Interviewer: A tryptophan in a loop of the target, a zinc ribbon protein from Novosphingobium, offers its backbone to a nanobody.

The target sequence is MRWSKDGLMEPTCIFEAATLHHSVQVVCRCGHSARFESHGVWWHFTRRGWDDRFGPARKRFWCRVCRSKERKKVHPVKLEPVNWKEGDFELPWPDERRWKEAVRSVR

The nanobody starts as EVQLVESGGGLVQPGRSLTLSCAASGFSISNYILGWYRQAPGKQRELVAAIFGGSTEYADSVKGRFTISRDNAKNSIYLQMNSLRPEDTALYYCAAMDDFGLDEYWGQGTQVTVSS

Backbone model:
Amino acid sequence: MRWSKDGLMEPTCIFEAATLHHSVQVVCRCGHSARFESHGVWWHFTRRGWDDRFGPARKRFWCRVCRSKERKKVHPVKLEPVNWKEGDFELPWPDERRWKEAVRSVR
Amino acid sequence: EVQLVESGGGLVQPGRSLTLSCAASGFSISNYILGWYRQAPGKQRELVAAIFGGSTEYADSVKGRFTISRDNAKNSIYLQMNSLRPEDTALYYCAAMDDFGLDEYWGQGTQVTVSS
Repeated sequence: MRWSKDGLMEPTCIFEAATLHHSVQVVCRCGHSARFESHGVWWHFTRRGWDDRFGPARKRFWCRVCRSKERKKVHPVKLEPVNWKEGDFELPWPDERRWKEAVRSVR
Repeated sequence: EVQLVESGGGLVQPGRSLTLSCAASGFSISNYILGWYRQAPGKQRELVAAIFGGSTEYADSVKGRFTISRDNAKNSIYLQMNSLRPEDTALYYCAAMDDFGLDEYWGQGTQVTVSS
């Protein structure tokens, strides 16, 4: 968590976004964007041992639109926490026990 | 276990029609970008048709002849192929993926052969 310019505490990684019931918005330089519900993304990263800080995490994504148009993988320019909305893309969630364990272990 | 299983391929004469089906298990297709891809011998895999929400996208070579659809209740994806040509001969794969490639599933493929 870090302080924003507006004095708000902001998530710095996918795990923190999930604890705040935020989604992760993924934005590509081409203008394409998508919103992912954070628990499923966190579990996807955790199962693979990946660093979930927003900086390193963006290297695990590639824009489908750029792949189609440029025929190469282009990583998004940013990942950012956003308020959750119904319809945000959901990957499979961790089970409740695994999620509670993760929350407890960061205290 | 996540699976996509294609069916409906076969040998057909030029000008005929064929319907491919893809049954998904272990996940819900409702939020994924769904697509059919094909690979002819010695060529790279290419997009044939994709569907996401209310939008569809087709390769130029199949526009007007092929129609992608889905049935969320049956967790299945379909490709209706009309006016088949020898050039449509390929191994056809269904796929489900997100907009940023984080989660990506592929079927084993079903062969379509168009020959007299």

How do they meet?

Designer: Mostly through the nanobody's CDR3 loop, which hydrogen-bonds to that residue, target Trp62, and covers nearby hydrophobic side chains. Every structure and binding change here comes from computation, not measurement. Numbering runs sequentially along each chain, without an antibody scheme, and all mutations are in the nanobody.

Interviewer: Round one is p.Phe100Asn + p.Leu102Thr + p.Glu104Ile. What do the original residues do?

Designer: Phe100 sits in a pocket including target Val26, Phe36 and Phe61, Leu102 touches target Val41, His44 and Leu91, and Glu104 pairs with target Arg67. The variant is predicted to bind more weakly and has no reliable pose. Losing two hydrophobic side chains and a salt bridge could all contribute.

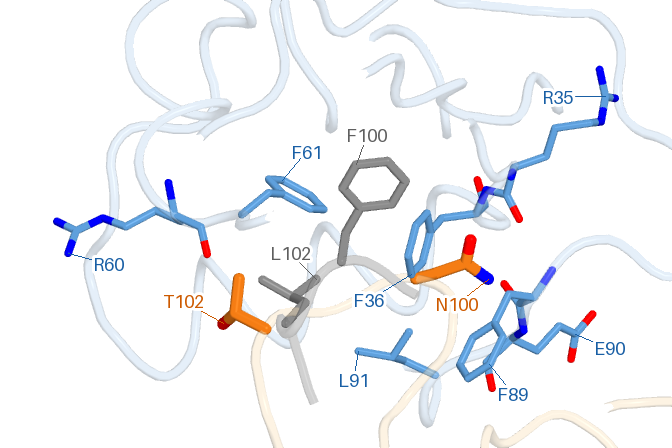
Binder p.Phe100Asn + p.Leu102Thr overlaid on the earlier pose, with old side chains gray, new ones orange, and target residues including Phe36, Phe61 and Leu91 blue. Throughout, dashed lines are the polar contacts of just the one model drawn; the text follows the consensus of the predictions, so the two can differ.

Interviewer: What about p.Tyr32Trp + p.Phe100Pro + p.Asp103Glu?

Designer: Besides the pocket residue, this changes CDR1's Tyr32, against target Phe89, and Asp103, against target His44 and Leu91. It is expected to reduce affinity, so the start remains the current lead. Placement is uncertain, but proline lacks a backbone NH and might disturb the pairing with target Trp62.

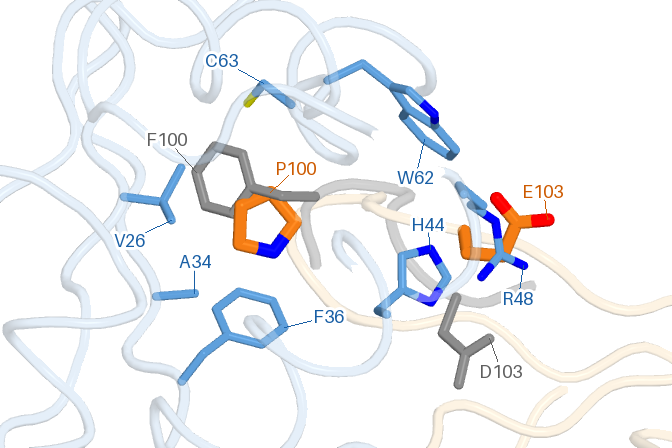
Binder p.Phe100Pro + p.Asp103Glu with target Phe36, His44 and Trp62.

Interviewer: And p.Asp103Leu alone, at that spot beside target His44 and Leu91?

Designer: That is predicted to bind more tightly and becomes the current lead. Leu103 rests on target Leu91, which probably suits a hydrocarbon neighbour better than a charged one. Hydrogen bonds also appear elsewhere, to target His32, Arg64 and Glu90.

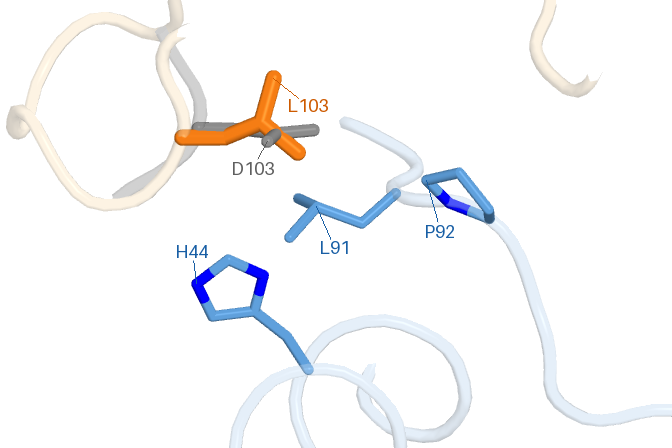
Binder p.Asp103Leu with target His44, Leu91 and Pro92.

Interviewer: Round four brings p.Asn31Asp + p.Leu102Tyr + p.Tyr105Asn.

Designer: Asn31 lies by target Phe89, Leu102 in its hydrophobic patch, and Tyr105 on target Pro92. The combination is predicted to diminish binding greatly. No dependable structure emerges, and this round cannot separate the three effects.

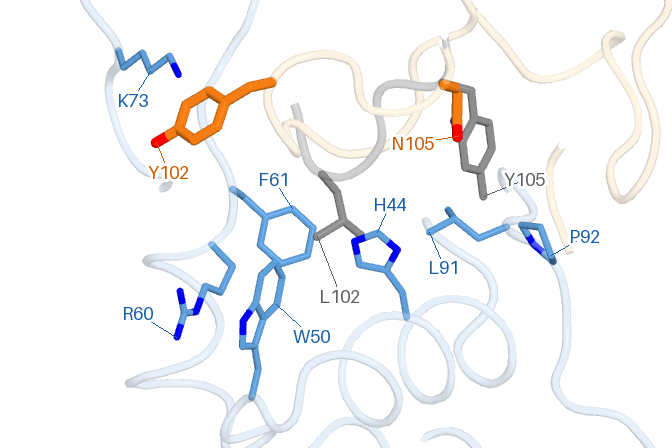
Binder p.Leu102Tyr + p.Tyr105Asn overlaid on the earlier pose, with target His44, Phe61 and Pro92.

Interviewer: How does p.Met97Gln + p.Gly101Ile + p.Leu102Asn fare?

Designer: Met97 touches target Arg64, Gly101 pairs with the backbone of target Trp62, and Leu102 contacts target Val41 and Phe61. Replacing them is expected to hurt badly. Without a trustworthy pose, I can only suggest that isoleucine strains the loop or that asparagine is too polar for the patch.

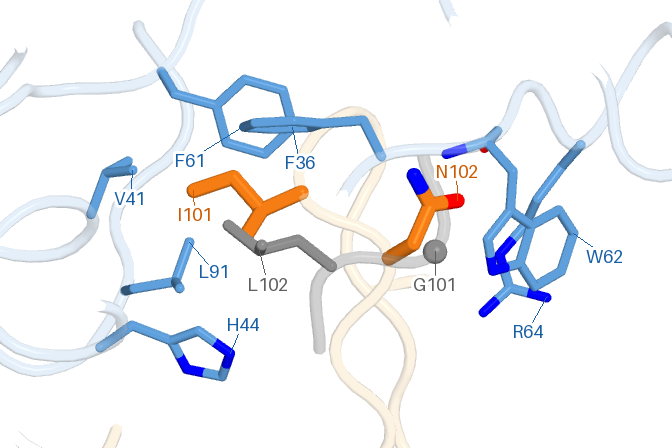
Binder p.Gly101Ile + p.Leu102Asn overlaid on the earlier pose, with target Val41, Phe61 and Trp62.

Interviewer: Next comes p.Asp99Tyr + p.Phe100Gly + p.Leu102Tyr.

Designer: Asp99 hydrogen-bonds to target His32 and Arg64, while the other two both touch target Phe61. This variant is predicted to bind far more weakly, and its position is unresolved. Glycine would leave the pocket empty, which may be part of the cost.

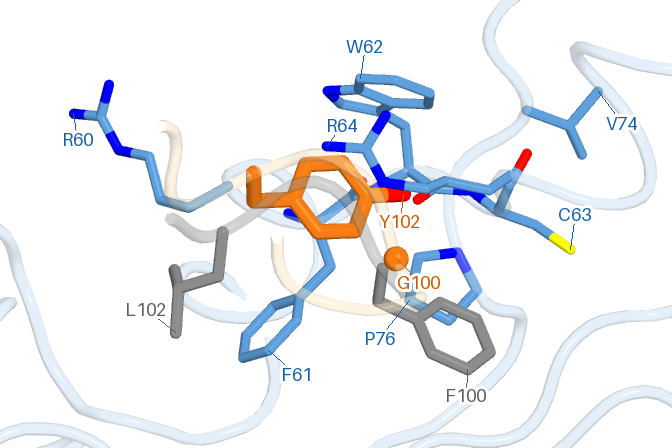
Binder p.Phe100Gly + p.Leu102Tyr overlaid on the earlier pose, with target Phe61, Trp62 and Cys63.

Interviewer: What does p.Leu102Tyr do by itself?

Designer: The leucine nestles among target Val41, His44, Phe45, Phe61 and Leu91. Tyrosine is expected to reduce affinity sharply, with no convincing placement. Its larger, hydroxyl-tipped ring probably fits poorly, which could also account for rounds four and six.

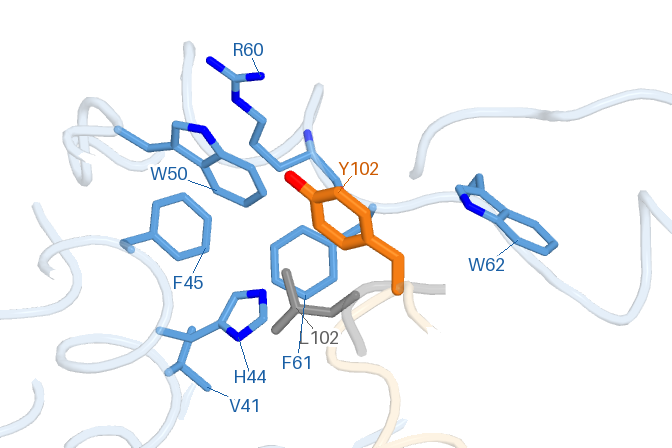
Binder p.Leu102Tyr overlaid on the earlier pose, with target Val41, His44 and Phe45.

Interviewer: Round eight is p.Ile33Glu, in CDR1, where the isoleucine only grazes target Arg64.

Designer: It is predicted to diminish binding. Glu33 forms a salt bridge with that arginine, but binder Asp98 loses its backbone hydrogen bond to it. The new pair may not repay that loss and the cost of stripping water from a charge.

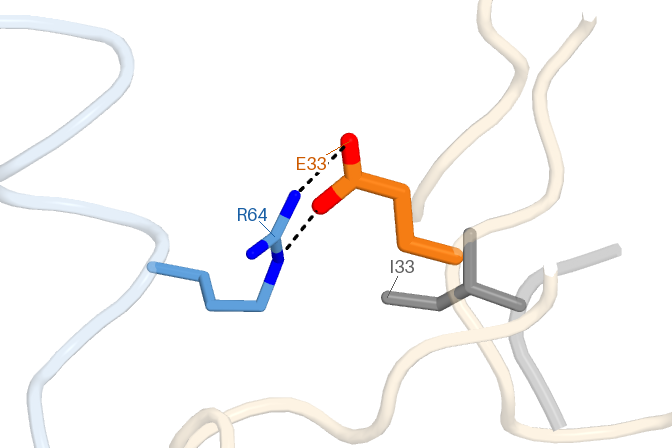
Binder p.Ile33Glu with target Arg64.

Interviewer: And p.Phe100Met, replacing the ring in the pocket around target Val26, Phe36 and Phe61?

Designer: Methionine is expected to help, and it joins Leu103 in the current lead. It still touches target Val26, His32, Ser33, Phe36 and Cys63 and keeps the backbone bond to target Trp62. Binder Gly101 gains a hydrogen bond to that tryptophan, while Leu102 loses one to target His44. A flexible chain may let the loop settle, though the reduced packing offers no clear explanation.

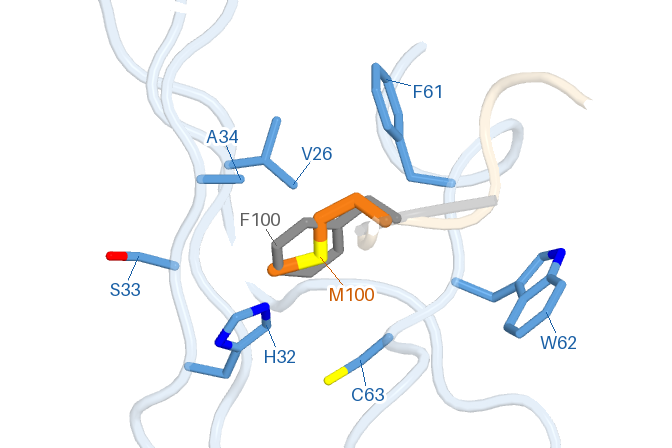
Binder p.Phe100Met with target Val26, His32, Trp62 and Cys63.

Interviewer: Round ten combines p.Glu57Lys + p.Asp99Pro + p.Met100Phe.

Designer: Glu57, in CDR2, has no stable contact, Asp99 bonds to target His32 and Arg64, and Met100 occupies the pocket. The set is predicted to boost binding, and all three mutations carry forward. Lys57 hydrogen-bonds to target Ser68, and Pro99 meets target Ala34 and Phe89 while keeping the backbone bond to target Arg64. Phe100 refills the pocket and binder Phe52 reaches target His32 and Val65, although Gly101 loses its bonds to target Trp62. Proline may steady the loop, but no single mutation can take the credit.

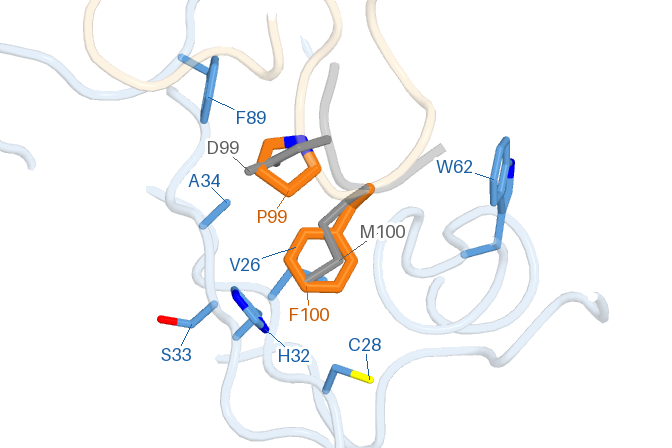
Binder p.Asp99Pro + p.Met100Phe with target Val26, Ala34, Trp62 and Phe89.

Interviewer: What happens with p.Lys57Ile + p.Met97Ala + p.Glu104Asp?

Designer: Lys57 bonds to target Ser68, Met97 leans on target Arg64, and Glu104 now forms a salt bridge with that arginine. The changes are expected to reduce affinity. Ala97 and Asp104 preserve their contacts, but Ile57 only brushes the serine, so the missing hydrogen bond may contribute.

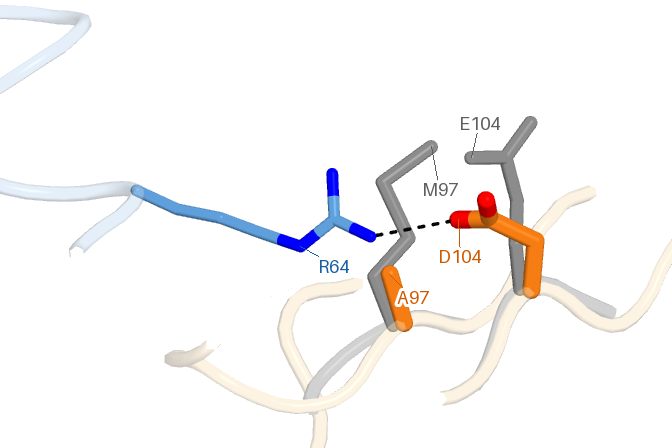
Binder p.Met97Ala + p.Glu104Asp with target Arg64.

Interviewer: Then p.Phe100His, exchanging the ring beside target Val26, Cys28 and Phe61 for another?

Designer: Histidine is predicted to make the nanobody bind much more weakly, and no pose is credible. Since methionine is accepted here, the pocket seems to need hydrophobicity more than aromaticity.

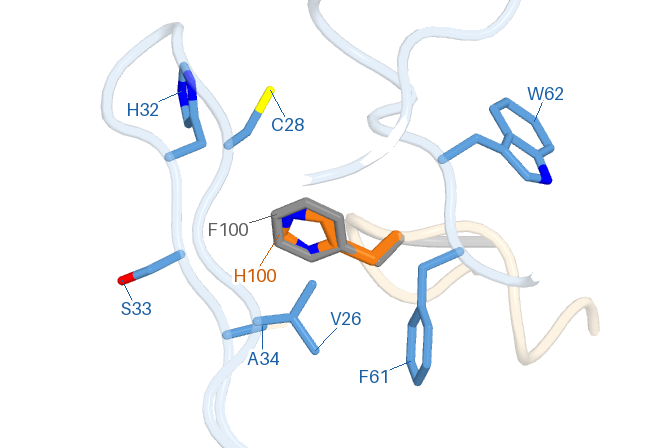
Binder p.Phe100His with target Val26, Cys28 and Phe61.

Interviewer: Round thirteen is p.Pro99Glu + p.Leu102Trp + p.Leu103Trp.

Designer: Pro99 contacts target Ala34 and Phe89, and both leucines touch target Leu91. This is expected to hurt severely, leaving the arrangement uncertain. Two tryptophans may crowd the surface, and removing proline may loosen the loop.

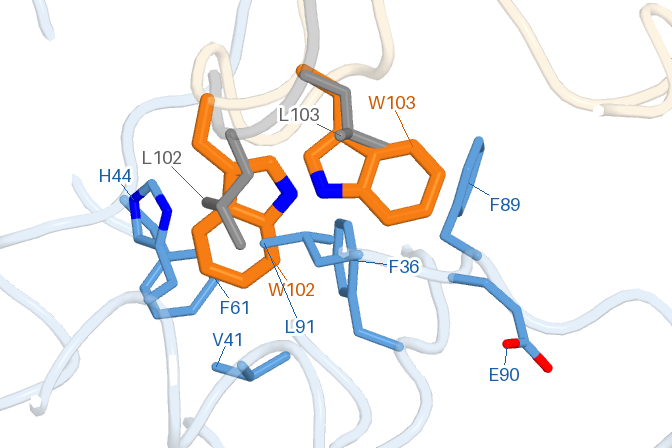
Binder p.Leu102Trp + p.Leu103Trp overlaid on the earlier pose, with target Val41, Phe89 and Leu91.

Interviewer: What about p.Glu104Asp alone, at the salt bridge with target Arg64?

Designer: It is predicted to diminish binding. Asp104 hardly reaches the arginine, and binder Leu103 loses contact with target Phe89. Aspartate does make the bridge in round eleven, so the shorter chain probably makes pairing harder without ruling it out.

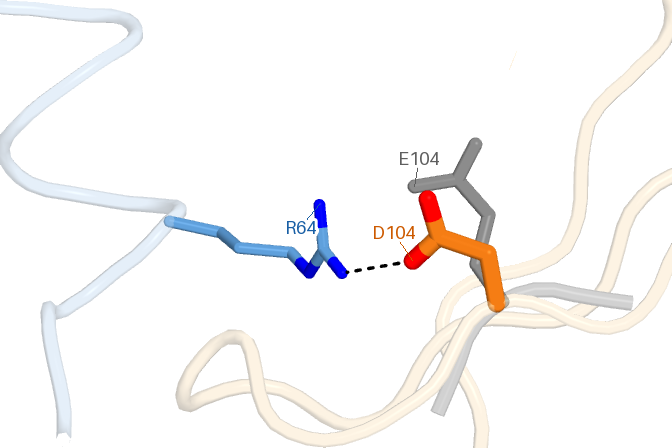
Binder p.Glu104Asp with target Arg64.

Interviewer: And p.Pro99Tyr, where proline sits against target Ala34 and Phe89?

Designer: That is expected to reduce affinity greatly. Tyr99 keeps the backbone bond to target Arg64 but lies against target His32 and Val65, which binder Phe52 no longer touches. It appears to give up proline's contacts only to displace a neighbour.

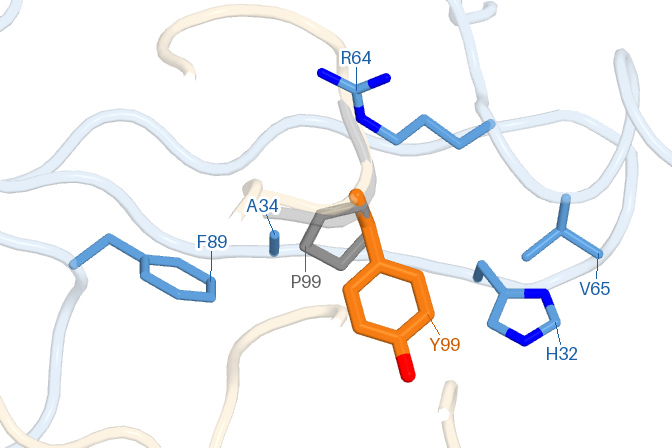
Binder p.Pro99Tyr with target His32, Ala34, Val65 and Phe89.

Interviewer: Round sixteen is p.Asn31Arg + p.Asp98Thr + p.Leu103Tyr.

Designer: All three touch target Phe89. Asn31 also bonds to target Gly87, Asp98 meets target Phe36 and Arg64, and Leu103 meets target Arg64 and Leu91. The variant is predicted to bind more weakly. Arg31 and Thr98 retain their contacts, while Tyr103 trades target Phe89 for Pro92. Elsewhere, backbone bonds return but packing against target His32, Ala34 and Phe61 is lost, so the cause is unclear.

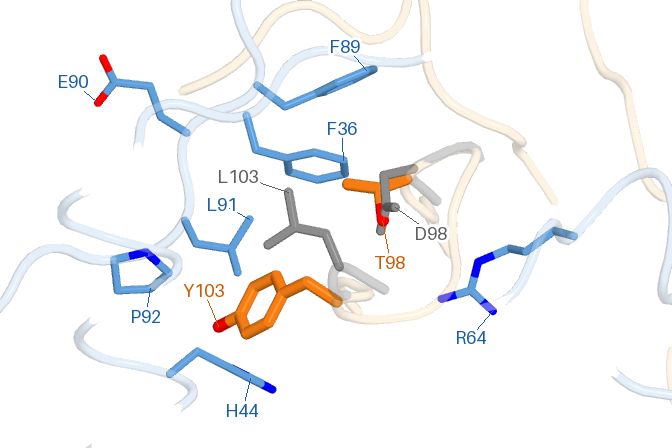
Binder p.Asp98Thr + p.Leu103Tyr with target Phe36, Phe89, Leu91 and Pro92.

Interviewer: Which design ranks highest overall?

Designer: The one from round ten, which differs from the start by p.Glu57Lys + p.Asp99Pro + p.Asp103Leu. It is predicted to bind far more tightly than the start, with moderate confidence in its interface.

Its sequence is EVQLVESGGGLVQPGRSLTLSCAASGFSISNYILGWYRQAPGKQRELVAAIFGGSTKYADSVKGRFTISRDNAKNSIYLQMNSLRPEDTALYYCAAMDPFGLLEYWGQGTQVTVSS

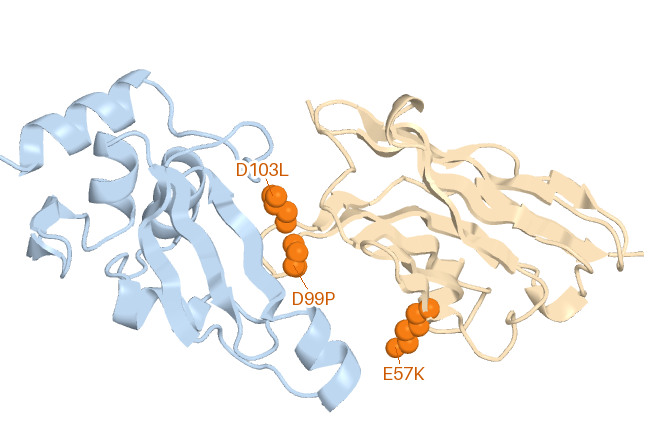
The whole complex, with the target pale blue, the binder pale orange, and side chains that differ from the start as orange spheres.

Interviewer: So what does this target want from a binder?

Designer: The predictions favor a hydrophobic CDR3 whose backbone pairs with target Trp62 and Arg64. On the binder, that means phenylalanine or methionine at 100, leucines at 102 and 103 around target Leu91, and glutamate at 104 to reach target Arg64. Pro99 and Lys57 are favored too, though their gain comes within a combination. The predictions argue against polar residues at 100, bulky aromatics at 99 or 102, a shorter acid at 104, and glutamate at 33, even though it adds a salt bridge.